Mutating a minibinder against a Mucorineae cyclin N-terminal domain-containing protein

Target, a cyclin N-terminal domain-containing protein from Mucorineae: MEELMKTKRPIRTTATAIIYYHRFKAFISEKEKVIHVDGSINAEDAINANEELLATTCLQLACKATEVPRKVRDLVNVGYRYYHSDGSTLDVDESYFKMRASLVTTELLLVRALGFDLEVELPFAYCLNVLRGLASIRYFMMDETKKYSRKQQHYPPAQKEIWKRMETDMSPEMSAIARLAWVYIWDSLCSPKIALSHPVPVIGLGCLYLALRTLQTEMSMNMNEYVDLWGASENMSVQAVRDFITDFLEFHDRISLSESQ

Starting minibinder: GEEELDELIDELYKELKEEFVKQVGPNSPAAKRVEENKEVVKVLIRKKLKSTGFNISISELVKIFKKTFGFSGYFPLYRFPKEFFDEE

Modelled complex:
Amino acid sequence: MEELMKTKRPIRTTATAIIYYHRFKAFISEKEKVIHVDGSINAEDAINANEELLATTCLQLACKATEVPRKVRDLVNVGYRYYHSDGSTLDVDESYFKMRASLVTTELLLVRALGFDLEVELPFAYCLNVLRGLASIRYFMMDETKKYSRKQQHYPPAQKEIWKRMETDMSPEMSAIARLAWVYIWDSLCSPKIALSHPVPVIGLGCLYLALRTLQTEMSMNMNEYVDLWGASENMSVQAVRDFITDFLEFHDRISLSESQ
Amino acid sequence: GEEELDELIDELYKELKEEFVKQVGPNSPAAKRVEENKEVVKVLIRKKLKSTGFNISISELVKIFKKTFGFSGYFPLYRFPKEFFDEE
Repeated sequence: MEELMKTKRPIRTTATAIIYYHRFKAFISEKEKVIHVDGSINAEDAINANEELLATTCLQLACKATEVPRKVRDLVNVGYRYYHSDGSTLDVDESYFKMRASLVTTELLLVRALGFDLEVELPFAYCLNVLRGLASIRYFMMDETKKYSRKQQHYPPAQKEIWKRMETDMSPEMSAIARLAWVYIWDSLCSPKIALSHPVPVIGLGCLYLALRTLQTEMSMNMNEYVDLWGASENMSVQAVRDFITDFLEFHDRISLSESQ
Repeated sequence: GEEELDELIDELYKELKEEFVKQVGPNSPAAKRVEENKEVVKVLIRKKLKSTGFNISISELVKIFKKTFGFSGYFPLYRFPKEFFDEE
């Protein structure tokens, strides 16, 4: 899977597929279950029972929605290899054609279950925006001996210059904070409760705040100040961030306990 | 000085990785996270060395990293993240 998609699948495509998967599961859990007189179940319930088909279809739809088209054969092979860890390959015979036909049908039902709303907002951009601002603020606050830099505070540097300074001047500590925030965003997306019940901007800022608190010994800013500074454009409340952090820590503790066994 | 501290951190990283893999298994997603996030691990080791006056055990470090890098990638199509800045 990684080799086939290593150079062409952005993180956005994978994360979008995860959100489609969670939204479909939520749709199923809210839907009234109908069992026909003959004992058959409707198509959505049948798809829900087939994890390989559902996951592969979510990835296919995400590839289309994020403009990273893939051949159906490649998508089927990726799903097959993930679910069949014995190293066998899928033949070009009856099994492949059944899966391919099932993908076409399942995609249509998935789009319907998603309410034809295929746009997915992701927390990575909100996290990145704060990181770029922190690099500028950190640089300014850390370099108070340069008077001309203090006089330039009325006119913030061009965005292009901020990017260049991040790439050349980002400390190992700030780079580590960014990487850990990225890890926490992926953890959040893997939890349907967190991914579907918290606003995307809150997830992004909350994950970065957690990474900052984990790795930065001298934080000059408490949560109230952090949210007031970086969350105002999204009308974000401090309570929203607290609610996210509470859910995240409970999720993260639950996973840690499971692995220790 | 700083070169000696960096060498100590490199040695501690190796010991910590070996002990962590031993506890969770070499193929676990948590073990892969420690390998992939070497920079984060080293920064945390440096901070803990300074805060404890260089008096911290490998066992204590492993507990900290378990809490920091808990396993979470259970969605079937989850891929390892690209470099943070690849999407710029």

All structures and outcomes described here are computed predictions, not laboratory measurements.

Q: With the starting binder as the parent sequence, is predicted binding tighter, looser or the same after E87L?

A: About the same. Neither Glu87, in the binder's fourth helix, nor the leucine replacing it keeps a steady hold on the target, which may explain the indifference, although the binder shifts position. The mutation is not kept.

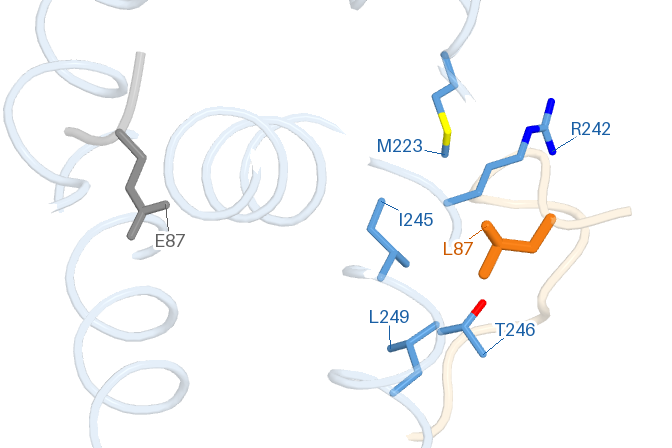
E87L is overlaid near target Met223, Arg242 and Ile245, with the old side chain gray, the new one orange and target residues blue. In every panel, a dashed line is a polar contact in that particular model; the text goes by what most predictions agree on, which may be fewer bonds.

Q: How does R79I alter the modelled interaction?

A: It diminishes it. Binder Arg79, in the fourth helix, has no lasting target contact, yet with isoleucine the binder cannot be placed reliably. The contacts do not explain this loss.

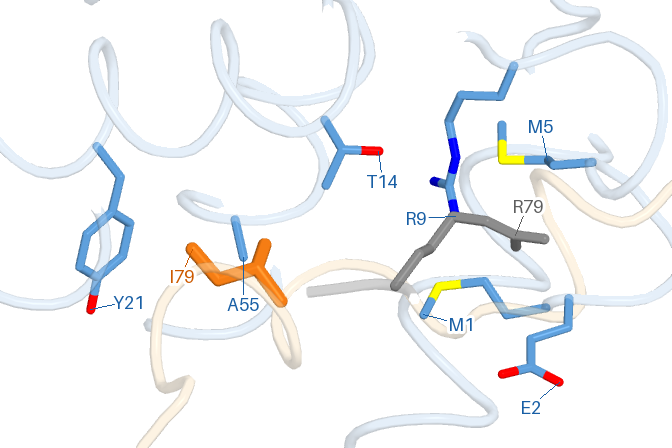
R79I is superimposed on the parent complex, with target Arg9, Thr14 and Tyr21.

Q: Would R33F, T68I and R79K together help or hurt the predicted interaction?

A: Hurt, badly. In the parent, binder Arg33 in the second helix lies against target Val183 and forms a salt bridge with Asp187. Binder Thr68 in the third helix rests on target Leu180, while binder Arg79 has no regular partner. The mutant finds no convincing fit. Phenylalanine cannot keep the salt bridge, a plausible cause, but no mutation is tested alone.

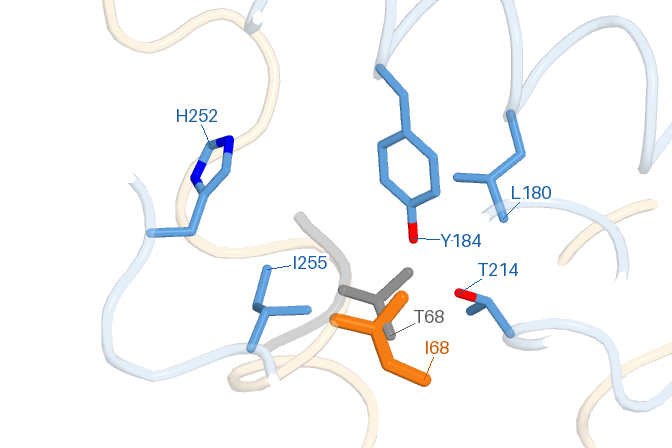
T68I is shown with target Leu180, Tyr184 and Thr214.

Q: What is the verdict on N37M, P76W and E88W: tighter, looser or the same predicted binding?

A: Looser. Binder Asn37 in the second helix grazes target Arg179 and Val183, binder Pro76 in the fourth sits against target Tyr82 and Tyr83, and the binder's terminal Glu88 is free. After mutation, its placement is uncertain. Tryptophan may be too bulky for the proline's site, though the three effects cannot be separated.

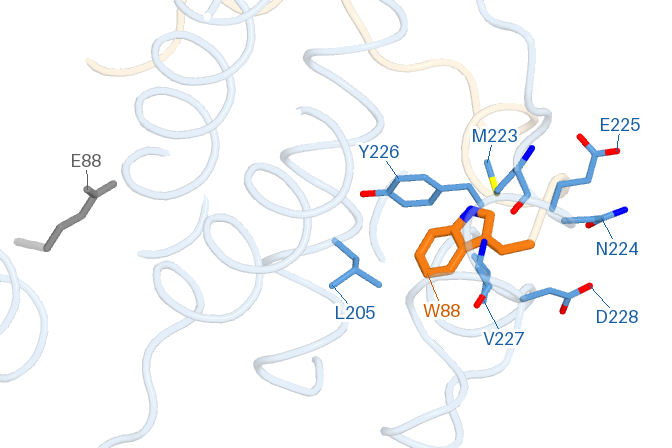
E88W is superimposed on the parent complex, with target Met223, Tyr226 and Asp228.

Q: What does S72Y do to the computed interaction?

A: It weakens it. Ser72, in a binder loop, nestles against target Asp187 and hydrogen-bonds to it. With tyrosine, no clear binding position emerges. Both side chains carry a hydroxyl, but the large ring probably cannot put it in the same place.

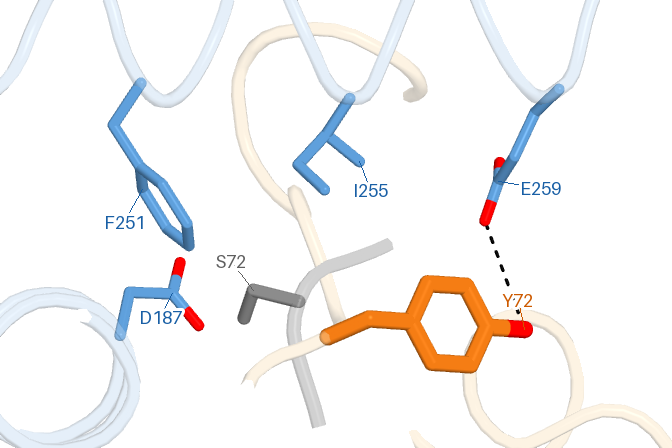
S72Y is shown with target Asp187, Phe251 and Ile255.

Q: Would E88N be expected to help or hurt binding?

A: Help. Neither glutamate nor asparagine at the binder's last position engages the target consistently, so no direct contact accounts for the gain. Less negative charge on an acidic tail may contribute. This design becomes the parent sequence.

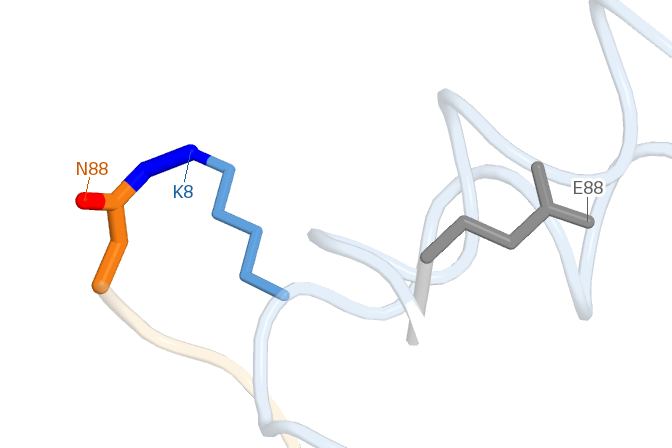
E88N is overlaid near target Lys8.

Q: Do L44I, K66T and P76H make modelled binding tighter, looser or the same?

A: Much looser. Binder residue 44, in the second helix, still meets target Leu215, while residue 66, in the third, gives up a faint contact with target Ser256. Binder Pro76 only brushes target Tyr82 and Tyr83 in this parent, and histidine there makes a backbone hydrogen bond to Tyr82. The binder also moves, separating its Thr68 from target Leu180 and its Leu77 from target Ala17. That lost packing may outweigh the new bond.

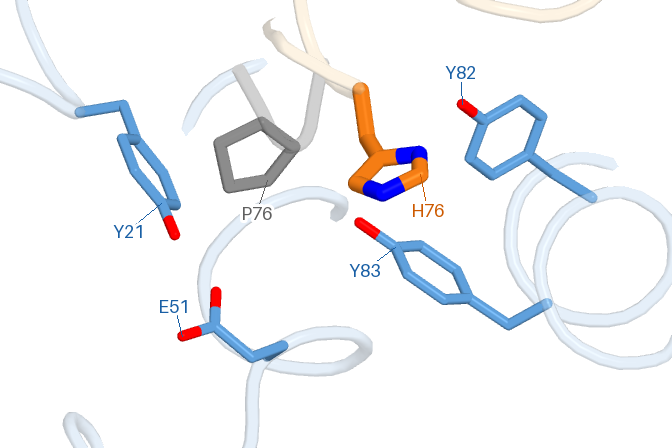
P76H is shown with target Tyr21, Tyr82 and Tyr83.

Q: How do F20K, K66L and E87R alter the predicted interaction?

A: They greatly diminish it. Binder Phe20 and Glu87 have no stable target contacts, and binder Lys66 just reaches target Ser256, yet the mutant has no dependable docking position. Lysine at position 20 might disturb the first helix's packing within the binder, but this is conjecture.

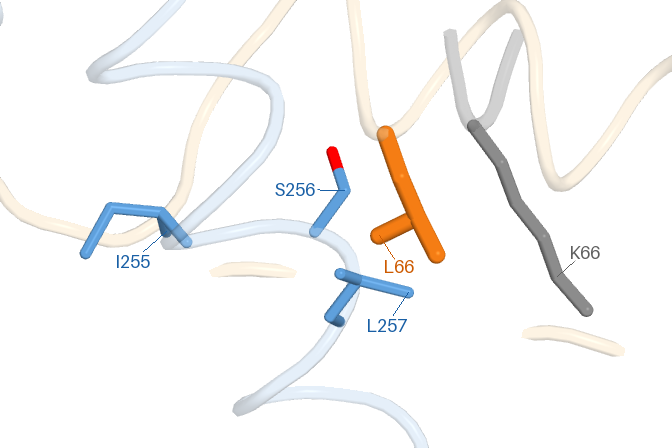
K66L is shown with target Ile255, Ser256 and Leu257.

Q: Would V40A help or hurt the modelled interaction?

A: Hurt, severely. Val40, in the binder's second helix, fits against target Ala176, Arg179, Leu180 and Leu215. With alanine, the complex is no longer well defined. Removing two methyl groups probably leaves this largely nonpolar patch underfilled.

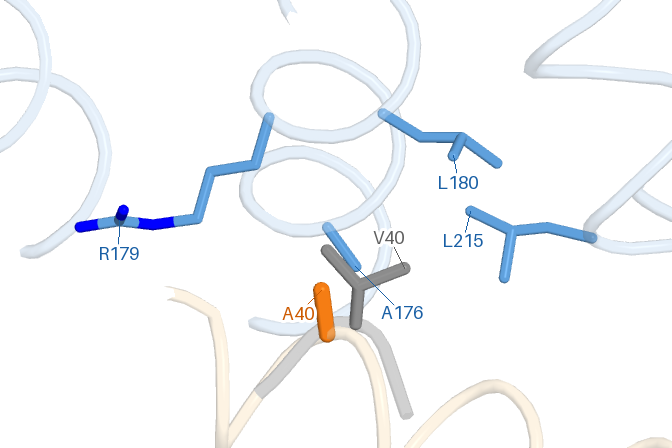
V40A is shown with target Ala176, Arg179, Leu180 and Leu215.

Q: Is binding predicted to be tighter, looser or the same with E87W?

A: Far looser. Binder Glu87 has no persistent partner in the parent, but tryptophan leaves the binder's position unresolved. The contacts offer no explanation. Since leucine is tolerated in the starting sequence, bulk may matter more than lost charge, although the parents differ.

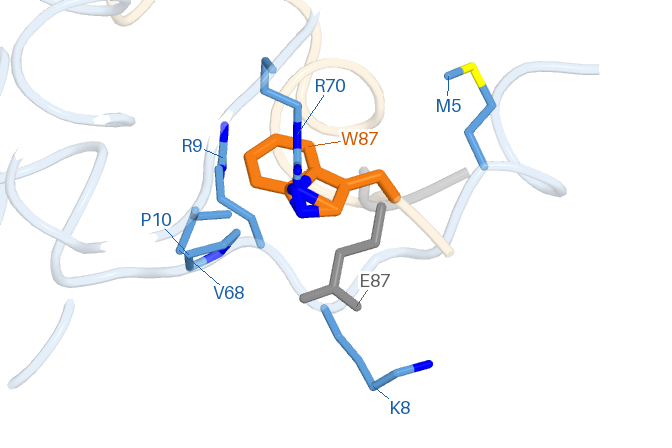
E87W is shown with target Lys8, Arg9 and Arg70.

Q: What effect do K67P, F80I and E87Y have on the computed interaction?

A: They weaken it sharply. Binder Lys67 skims target His252, binder Phe80 in the fourth helix presses on target Ala55 and Leu59, and binder Glu87 is unengaged. The mutant yields no trustworthy arrangement. Proline could distort the third helix, and isoleucine could cover less nonpolar surface than phenylalanine, but the blame cannot be assigned.

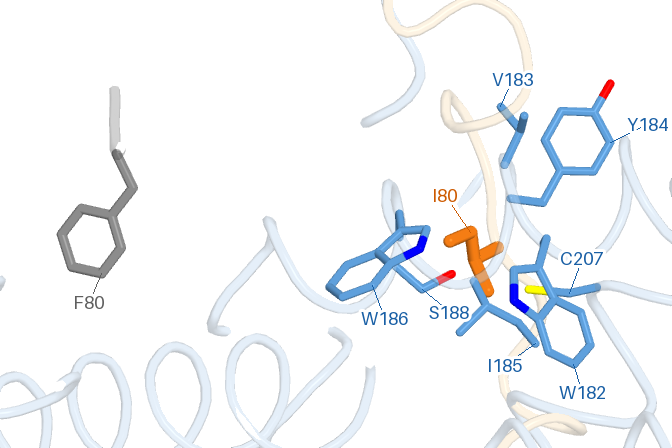
F80I is superimposed on the parent complex, with target Val183, Tyr184 and Trp186.

Q: Would S51K help or hurt predicted binding?

A: Hurt. Neither serine nor lysine at this second-helix position holds on to the target. The binder nevertheless shifts, and its loop residue Phe75 leaves target Ile18, Tyr21 and His22. The cost therefore seems indirect.

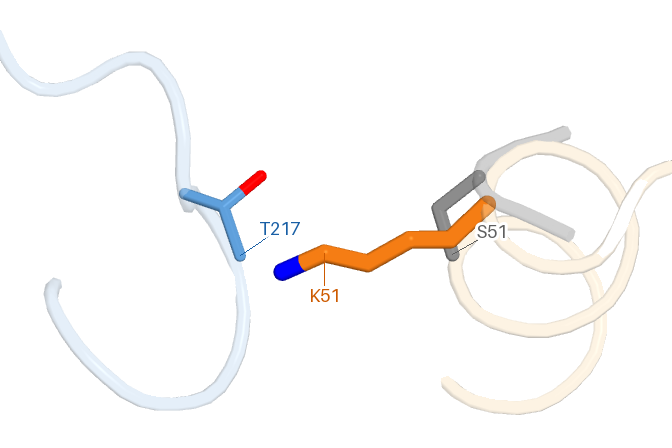
S51K is shown with target Thr217.

Q: What is the verdict on V40Y: tighter, looser or the same modelled binding?

A: Much looser. The fit of binder Val40 against target Ala176, Arg179, Leu180 and Leu215 gives way to an uncertain placement. Tyrosine is probably too large. Together with V40A, this suggests a site with narrow size limits.

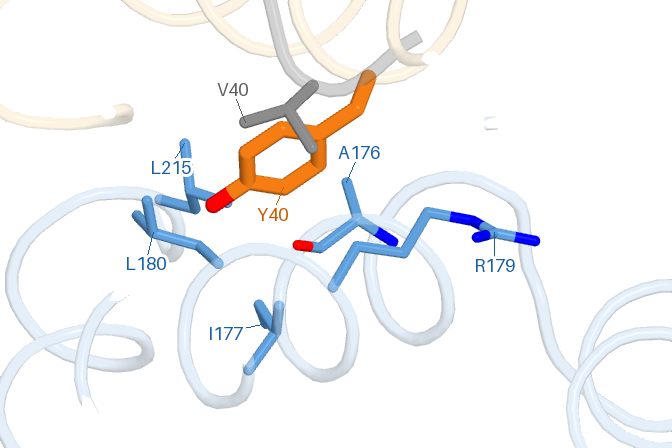
V40Y is superimposed on the parent complex, with target Ala176, Arg179, Leu180 and Leu215.

Q: How do R79N, P81L and E83Y alter the predicted interaction?

A: They greatly enhance it. All lie in the binder's fourth helix, where Pro81 and Glu83 have no steady target contacts. The new Leu81 settles against target Thr14, Ala17, Ile18 and Leu59, a mostly nonpolar surface suited to leucine. Binder Tyr83 lies against target Val78 and Tyr82 and hydrogen-bonds to target Arg81, as befits a ring with a polar tip. Binder Asn79 only grazes target Tyr82, which Arg79 leans on in this parent.

Nearby, binder Tyr78 gains target Thr14 and Ile18, and binder Phe80 gains target Tyr83, while binder Leu77 loses target Ala17. The broader packing probably drives the gain, though no single mutation can be credited. This design becomes the parent sequence.

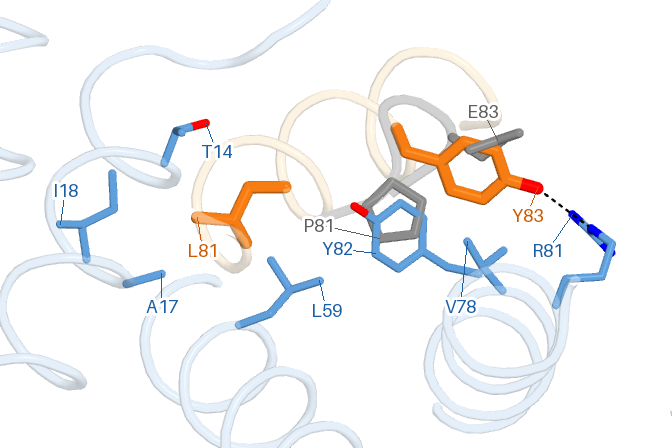
P81L and E83Y are overlaid near target Thr14, Ala17, Ile18, Leu59, Val78, Arg81 and Tyr82.

Q: Would E39D, Y74Q and K82M help or hurt the computed interaction?

A: Hurt, greatly. Binder residue 39, in the second helix, picks up faint contacts with target Met1 and Ala176. Binder loop residue 74 trades a light touch on target Tyr82 for one on Ile255, and binder residue 82, in the fourth helix, keeps target Arg9 and adds Thr14. New salt bridges join binder Glu36 to target Arg9 and binder Lys67 to target Asp253. However, binder Val40 loses target Leu215, and binder Thr68 loses both target Leu180 and its backbone hydrogen bond to Tyr184. The added charge pairs apparently fail to compensate.

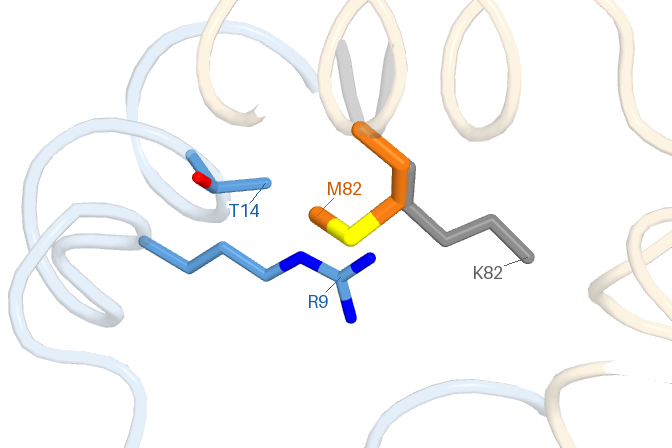
K82M is shown with target Arg9 and Thr14.

Q: Does S57T make predicted binding tighter, looser or the same?

A: Looser. This binder loop position stays clear of the target with either side chain. Binder Lys67 even gains a backbone hydrogen bond to target His252, so the contacts leave the decline unexplained.

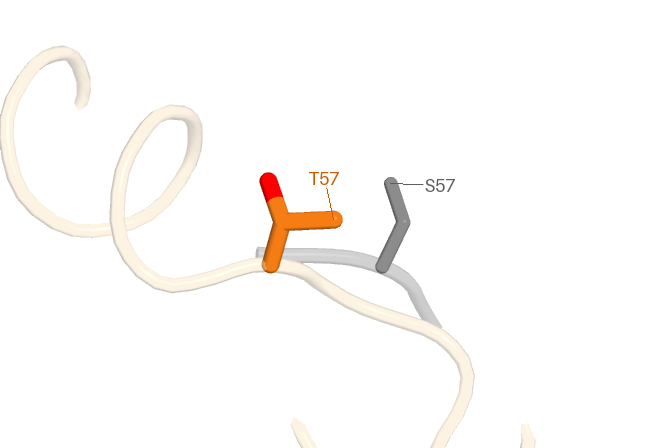
S57T is shown with no target residue close enough to draw.

The best design carries R79N, P81L, E83Y and E88N, and is predicted to bind far better than the starting sequence, with a confidently modelled interface: GEEELDELIDELYKELKEEFVKQVGPNSPAAKRVEENKEVVKVLIRKKLKSTGFNISISELVKIFKKTFGFSGYFPLYNFLKYFFDEN

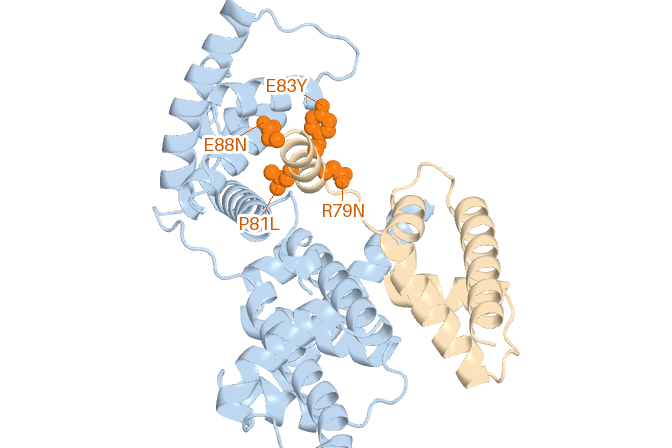
The whole final complex has the target in pale blue, the binder in pale orange and the mutated side chains as orange spheres.

For this target, the predictions favor a binder whose fourth helix and preceding loop present a broad face of aromatic and leucine side chains. Binder Phe75, Leu77, Tyr78 and Leu81 gather around target Ile18, while binder Phe80, Leu81, Phe84 and Phe85 surround target Leu59. Binder Tyr83 adds both packing and a hydrogen bond, and binder Asp86 and Glu87 pair with target Arg9 and Arg81, respectively. Several of these roles rest on the final model alone.

At the patch around target Leu180 and Leu215, the predictions favor a valine-sized side chain at binder position 40, supported by Leu44 and Thr68. Near target Asp187, they favor keeping binder Arg33 and the small Ser72. They argue against shrinking or greatly enlarging binder Val40, placing tyrosine at 72 or tryptophan at 87, and gaining polar contacts at the expense of existing packing. Binder positions without target contacts also call for care, since S51K and S57T each weaken predicted binding.